An asparagine sits between the two cysteines of the heme-attachment motif in our target, cytochrome c from Sphingobacterium. We approach it with a 94-residue helical minibinder. The structures and binding effects may be plausible, but all are computed, and none is measured.

The target: MQYATNGQKIYVKHCQNCHGANGEGLGKLYPPLTDANFLNENRSKLACIVKNGMSGEIKVNNTLFNQQMPGVPELSSVDIAYVLTYVTTYFGDSKTHFKKEEIEDFLKNCK

The starting binder: DALFAEFERLYRGLRRVLKRYELPDLLESLEMLPRQAVRQRQEVADVLADGSVSEEGKDEALALYEHKMRKNLRILDIIRQKAAAAIARQKAAQ

Here is the predicted structure of the unmutated complex.
């Protein structure tokens, strides 16, 4: 018996409609999640982005994006750890998992 | 399935507008939604047809499908708002 990935289930429910099944984004409206440099450079900020959202202009894969990303404030720290692990390992190039305690610490430092 | 019919109606109307006013970037984003919506409808249909899924599981799958379709409708509305702004800029430049 195989267990379904909890990170993937959260991604499908909350993220996939905007970011795509393979993290490809939605044209120029919503950015891809496959830019490993962006994910690595912003690792300490990703939890806040998921929880609280993001606004302002960003560059991903040399393309400018300026659509507000809403947060998902109902996600627990465990859920955020699961979905960020899924995104960074399957779409990015990370070999490490996010831990619940790490997410809790990151969320204390949101702007 | 009233949410899917609403999505289709709004999608078709917006597609005509984006083509008429030559807004290819928004059209590109718009054209990615129908496959997603069809896939999401098929996923719930498969759960509902699965005799091994409990009534509670089917209720949960329907709620998830409605959630995803409402997200698709919100994305349509965002594209519509951006189209309206772009059209207004085109008219002001003339």
């Amino acid at each position: 018996m195989q267990y379904a990935t909890n990170g993937q289930k959260i991604y499908v429910k909350h993220c996939q409609n905007c970011h795509g099944a393979n993290g490809e984004g939605l044209g120029k409206l919503y950015p891809p999640l496959t830019d490993a440099n962006f994910l690595n450079e912003n690792r300490s900020k990703l939890a806040c982005i998921v929880k609280n959202g993001m606004s302002g202009e960003i560059k991903v894969n040399n393309t400018l994006f300026n659509q507000q990303m809403p947060g998902v404030p109902e996600l627990s720290s465990v859920d955020i750890a699961y979905v960020l692990t899924y995104v960074t390992t399957y779409f990015g190039d990370s070999k490490t998992h996010f831990k619940k305690e790490e997410i809790e610490d990151f969320l204390k430092n949101c702007k | 399935d009233a949410l899917f019919a609403e999505f289709e109606r709004l999608y078709r109307g917006l597609r005509r507008v984006l083509k008429r006013y030559e807004l290819p970037d928004l059209l590109e984003s718009l054209e990615m939604l129908p496959r997603q919506a069809v896939r999401q409808r098929q996923e719930v249909a498969d759960v509902l047809a699965d005799g091994s899924v409990s009534e509670e599981g089917k209720d949960e799958a329907l709620a998830l499908y409605e959630h995803k379709m409402r997200k698709n409708l919100r994305i349509l509305d965002i594209i519509r708002q951006k189209a309206a702004a772009a059209i207004a800029r085109q008219k002001a430049a003339q």

That asparagine is Asn17, and the binder's second and third helices face it. Throughout, substitutions are in the binder, and the residues they touch belong to the target. Each variant is compared with the baseline, our best design so far.

## Variant 1

Leucines 33 and 64, resting on Leu26 and Lys13 respectively, both become phenylalanine. Think of this as a major downgrade to predicted binding. No reliable pose emerges; perhaps the rings need more room than there is.

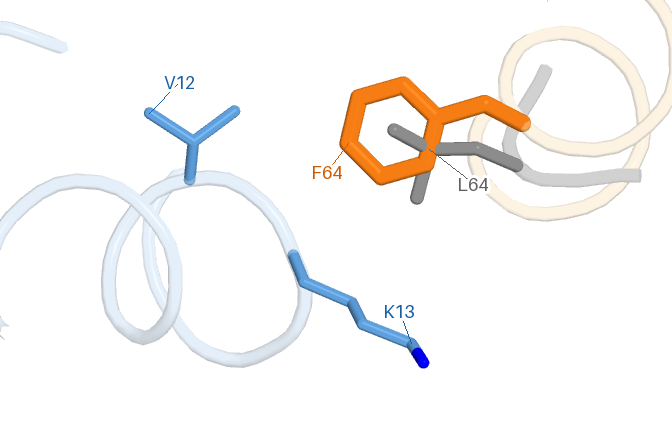
Leucine 64 to phenylalanine near Val12 and Lys13, with the old side chain gray, the new one orange and target residues blue. The close-ups each come from a single predicted structure, whose polar contacts are dashed; a bond that most other predictions lack is treated as absent in the text.

## Variant 2

We change glutamate 31 to aspartate, glutamate 66 to lysine and isoleucine 78 to valine. Neither glutamate has a steady target contact; the isoleucine grazes Leu29, Tyr30 and Gln67. The predicted consequence is strengthened binding, and all three carry forward. Val78 packs against Leu29, and the binder's Lys82 gains packing on Gln67. The smaller side chain may seat the helix better, though the other substitutions could contribute.

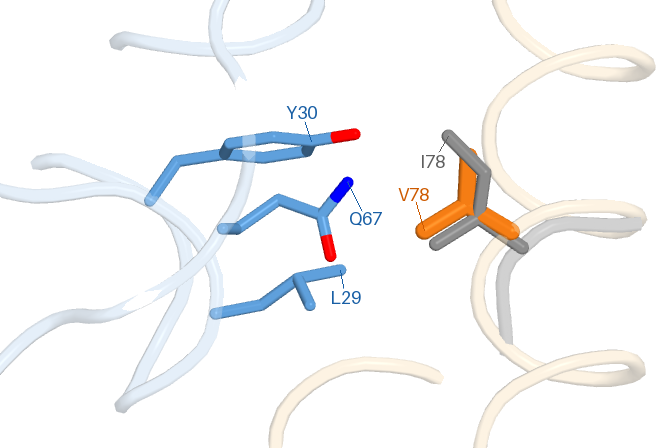
Isoleucine 78 to valine beside Leu29, Tyr30 and Gln67.

## Variant 3

Glutamine 36, which lies against Asn17 and hydrogen-bonds to its backbone, becomes asparagine. Leucine 64, on Lys13, becomes histidine. Modelled affinity falls far below the baseline. Both new residues only brush the target, and the shorter amide probably cannot reach its backbone partner.

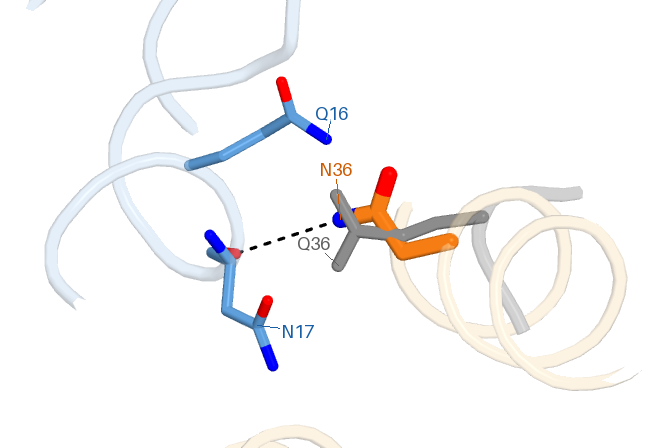
Glutamine 36 to asparagine near Gln16 and Asn17.

## Variant 4

Next come leucine 33 to isoleucine and lysine 71 to leucine, where the originals touch Leu26, and His14 and Asn17, respectively. Given these, the variant is expected to roughly equal the baseline, which stays. Ile33 keeps Leu26, while Leu71 keeps only Asn17, suggesting that the lysine's charge is dispensable.

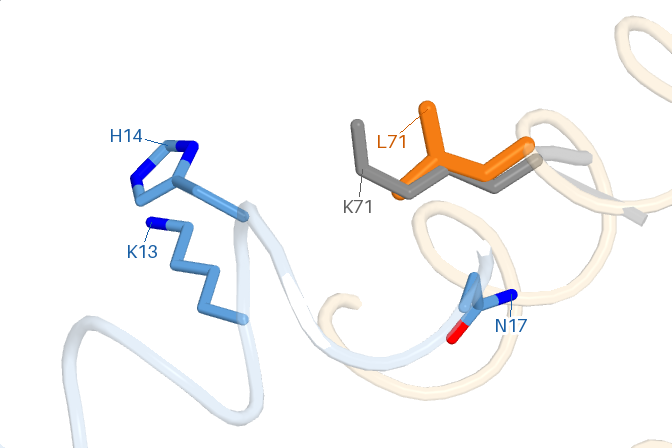
Lysine 71 to leucine beside Lys13, His14 and Asn17.

## Variant 5

We take methionine 32 to phenylalanine, leucine 64 to aspartate and valine 78 to leucine. The originals sit on Leu26, Lys13 and Leu29, in that order. Think of the trio as a steep step down in computed binding. The model finds no convincing placement, so contacts cannot tell us why.

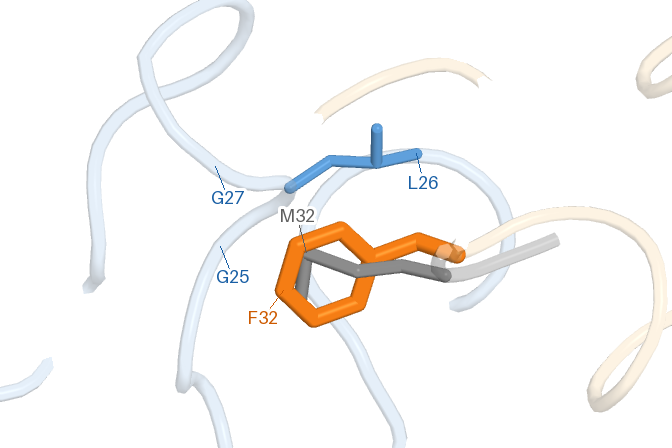
Methionine 32 to phenylalanine near Gly25, Leu26 and Gly27.

## Variant 6

Leucine 64, against Lys13, becomes lysine, and lysine 68, whose backbone hydrogen-bonds to Asn17, becomes proline. The expected consequence is greatly weakened binding. The pose is uncertain, but proline tends to disrupt helices, and the new lysine could repel Lys13.

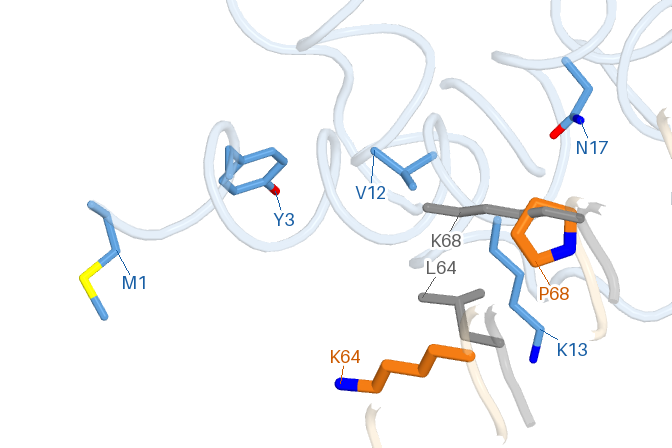
Lysine 68 to proline and leucine 64 to lysine, with Val12, Lys13 and Asn17.

## Variant 7

Here we try valine 47 to methionine, leucine 64 to alanine and isoleucine 75 to leucine. The valine has no steady contact, the leucine meets Lys13, and the isoleucine covers Asn17, Cys18 and Tyr30. Predicted affinity is sharply diminished. Met47 stays off the target, and Leu75 adds Leu26, but Ala64 loses Lys13. That gap, or the altered shape at 75, may be the cost.

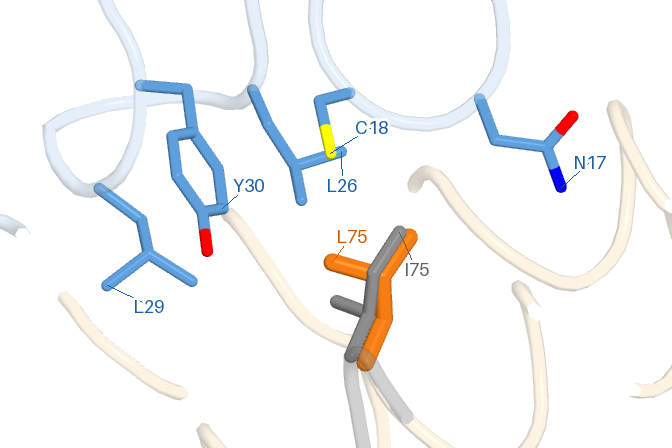
Isoleucine 75 to leucine among Asn17, Cys18, Leu26, Leu29 and Tyr30.

## Variant 8

Serine 29, hydrogen-bonded to Leu26's backbone, becomes glutamine. Isoleucine 79 becomes threonine and lysine 82 arginine; both originals touch Leu29, and the lysine also bonds to Gln67. With these, the variant is expected to fall far short of the baseline. No trustworthy pose appears. Glutamine may be too long for serine's place, and threonine offers Leu29 less nonpolar surface.

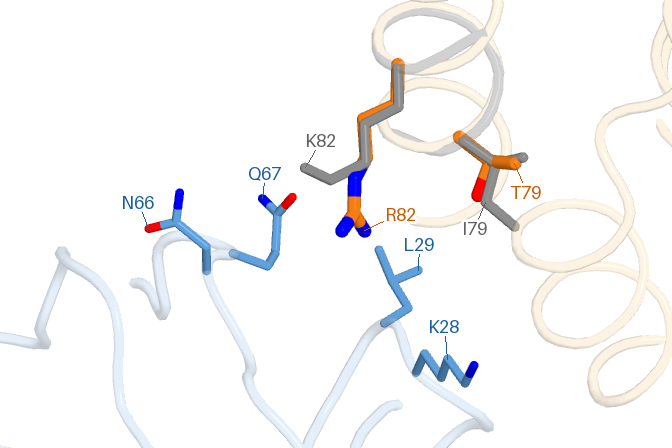
Lysine 82 to arginine and isoleucine 79 to threonine near Leu29 and Gln67, laid onto the earlier design's pose.

## Variant 9

We change leucine 64 to glutamate, isoleucine 75 to phenylalanine and valine 78 back to isoleucine. The originals contact Lys13, the Asn17–Cys18–Tyr30 patch and Leu29, respectively. Think of these as a severe downgrade to modelled binding. The binder cannot be placed reliably; crowding by the ring is one possibility.

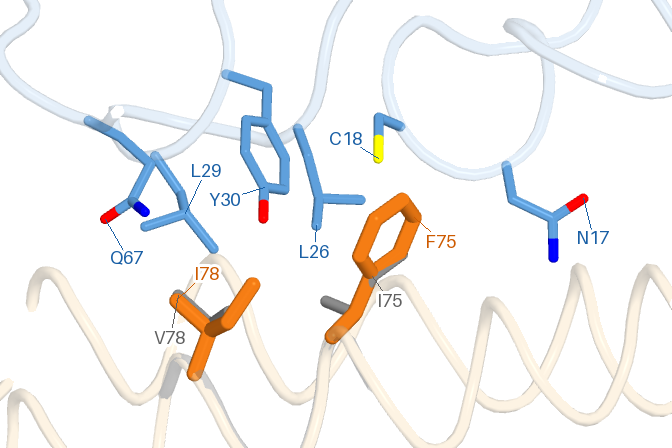
Isoleucine 75 to phenylalanine and valine 78 to isoleucine near Cys18, Leu29 and Tyr30, laid onto the earlier design's pose.

## Variant 10

Glutamine 40 becomes lysine and lysine 68 aspartate. Both originals hydrogen-bond to Asn17, the lysine through its backbone. The computed consequence is much weaker binding. Asp68 bonds to Asn17, but Lys40 merely skims Val12. The binder's Gln36 also loses Asn17, and its His67 loses a bond to Lys13's backbone, so the polar network seems to unravel.

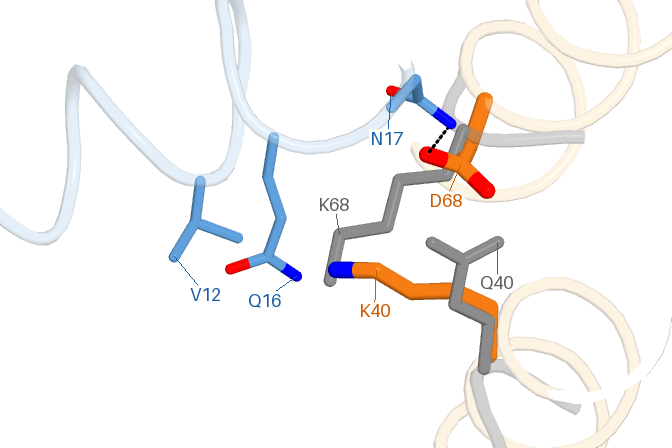
Lysine 68 to aspartate and glutamine 40 to lysine around Val12, Gln16 and Asn17.

## Variant 11

Now we take methionine 32 to aspartate, leucine 64 to tryptophan and histidine 67 to glutamine. The methionine rests on Leu26, the other two on Lys13, whose backbone the histidine also bonds. Predicted affinity drops far beneath the baseline. There is no dependable pose, though a carboxylate seems a poor partner for Leu26.

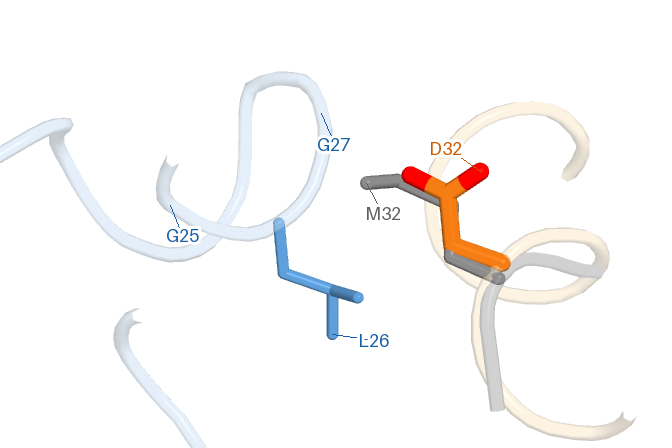
Methionine 32 to aspartate beside Gly25, Leu26 and Gly27.

## Variant 12

Alanine 5, off the interface in the first helix, becomes aspartate. Lysine 68, bonded to Asn17 through its backbone, becomes leucine. Given this pair, the variant is expected to far surpass the baseline, and both carry forward. Leu68 keeps that bond and packs against Val12 and Lys13. It plausibly buries nonpolar surface while removing a positive charge near Lys13. Asp5 makes no steady contact, but we cannot exclude a contribution.

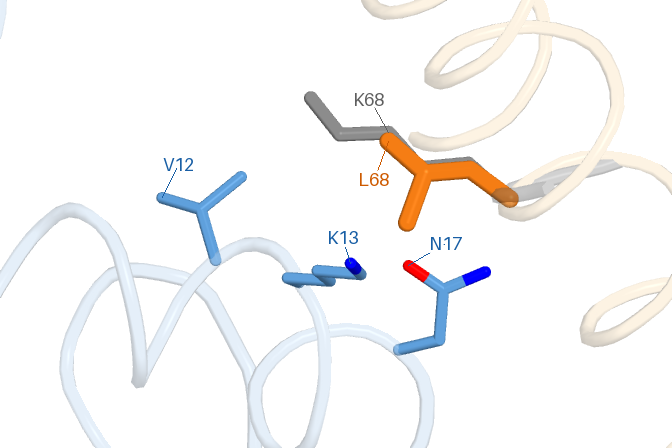
Lysine 68 to leucine with Val12, Lys13 and Asn17.

## Variant 13

Glutamine 36, bonded to Asn17's backbone, becomes tyrosine, and valine 78, on Leu29, becomes phenylalanine. Think of this as a large setback for predicted binding. Tyr36 touches Asn17 and Gly20 and bonds to Glu24, while Phe78 adds Tyr30. Yet the backbone bond disappears, and the binder's Lys82 leaves Leu29. The new contacts apparently cannot replace those lost.

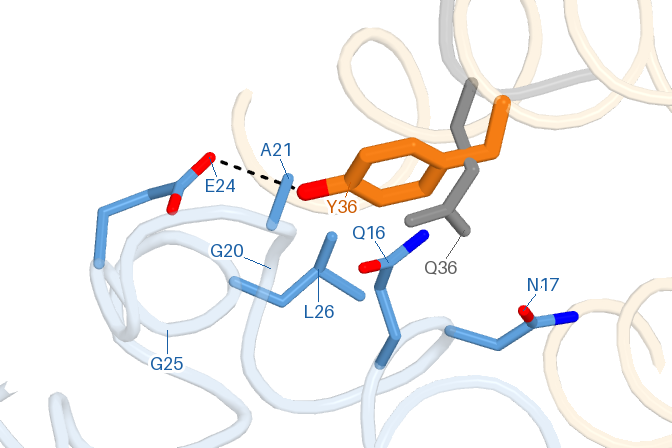
Glutamine 36 to tyrosine near Asn17, Gly20 and Glu24.

## Variant 14

We try glutamate 43 to tryptophan, leucine 64 to aspartate and histidine 67 to tryptophan. The originals contact Met1, Lys13 and Lys13's backbone, respectively. The modelled consequence is weakened binding. Both tryptophans keep those contacts, Trp67 adds packing on Lys13, and the binder's Lys71 gains a bond to His14's backbone. Asp64, however, hardly reaches Lys13, so an opposite charge may be no substitute for packing.

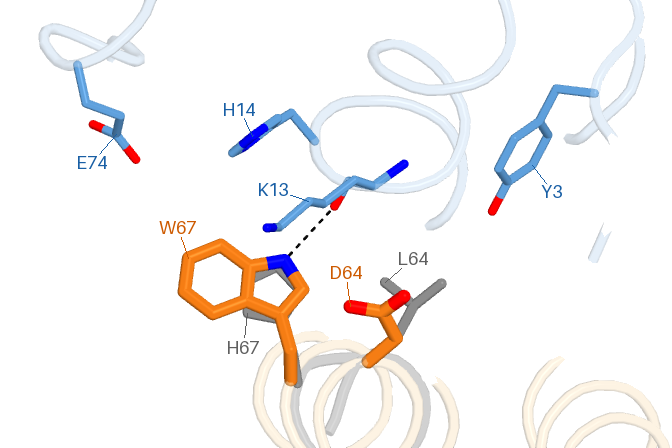
Histidine 67 to tryptophan and leucine 64 to aspartate near Lys13 and His14.

## Variant 15

Leucine 33, on Leu26, becomes phenylalanine, and isoleucine 75, on Asn17, Cys18 and Tyr30, becomes leucine. Computed affinity ends up far below the baseline. Both keep the same partners, so the contacts leave this unexplained.

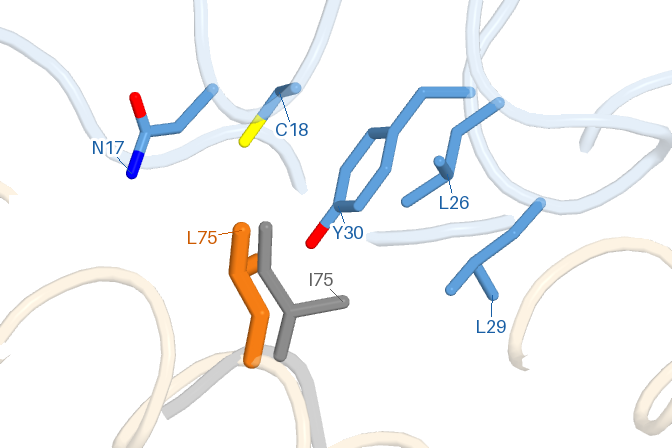
Isoleucine 75 to leucine against Asn17, Cys18 and Tyr30.

## Variant 16

We change arginine 39 to serine, glutamine 40 to asparagine and lysine 71 to tyrosine. The arginine brushes Gln16 and Ala21, the glutamine bonds to Asn17, and the lysine lies against it. With these, the variant is expected to trail the baseline by a wide margin. Tyr71 keeps Asn17, but Ser39 and Asn40 have no steady contacts. Again, a shortened amide probably falls out of reach.

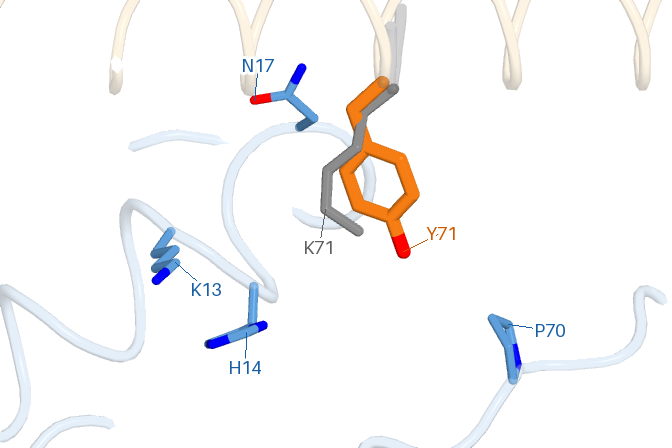
Lysine 71 to tyrosine near Lys13, His14 and Asn17.

## What the target asks for

Our best design is variant 12, with a confident modelled interface and far better predicted binding than the start. It carries Asp5, Asp31, Lys66, Leu68 and Val78.

Its sequence: DALFDEFERLYRGLRRVLKRYELPDLLESLDMLPRQAVRQRQEVADVLADGSVSEEGKDEALALYKHLMRKNLRILDVIRQKAAAAIARQKAAQ

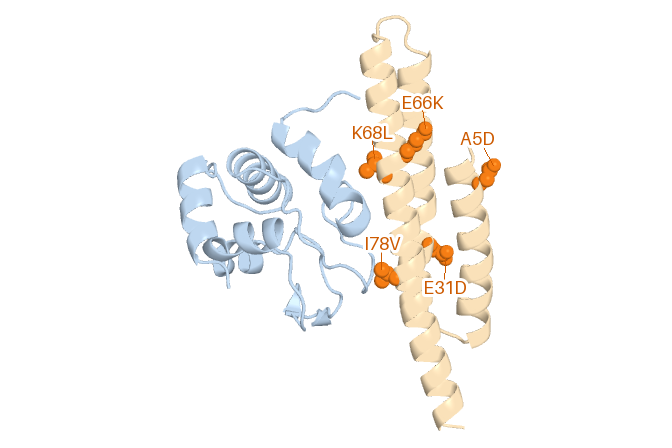
The final complex, with the target pale blue, the binder pale orange and side chains that differ from the start as orange spheres.

The predictions favor surrounding the target's Asn17 with hydrogen bonds from the binder's Gln36, Gln40, Asn72 and the backbone at 68. Around that polar center, they favor moderately sized nonpolar side chains: leucines at 64 and 68 for Lys13 and Val12, methionine at 32 and leucine or isoleucine at 33 for Leu26, isoleucine at 75 for Cys18 and Tyr30, and Val78 and Ile79 for Leu29. At the edges, the binder's Asp25 pairs with Lys28, while its Ser29, His67 and Lys82 bond to Leu26, Lys13 and Gln67.

They disfavor shortening the glutamines, putting proline in the third helix, adding aromatic bulk and replacing Leu64. Since every substitution came with others, these remain inferences about the individual positions.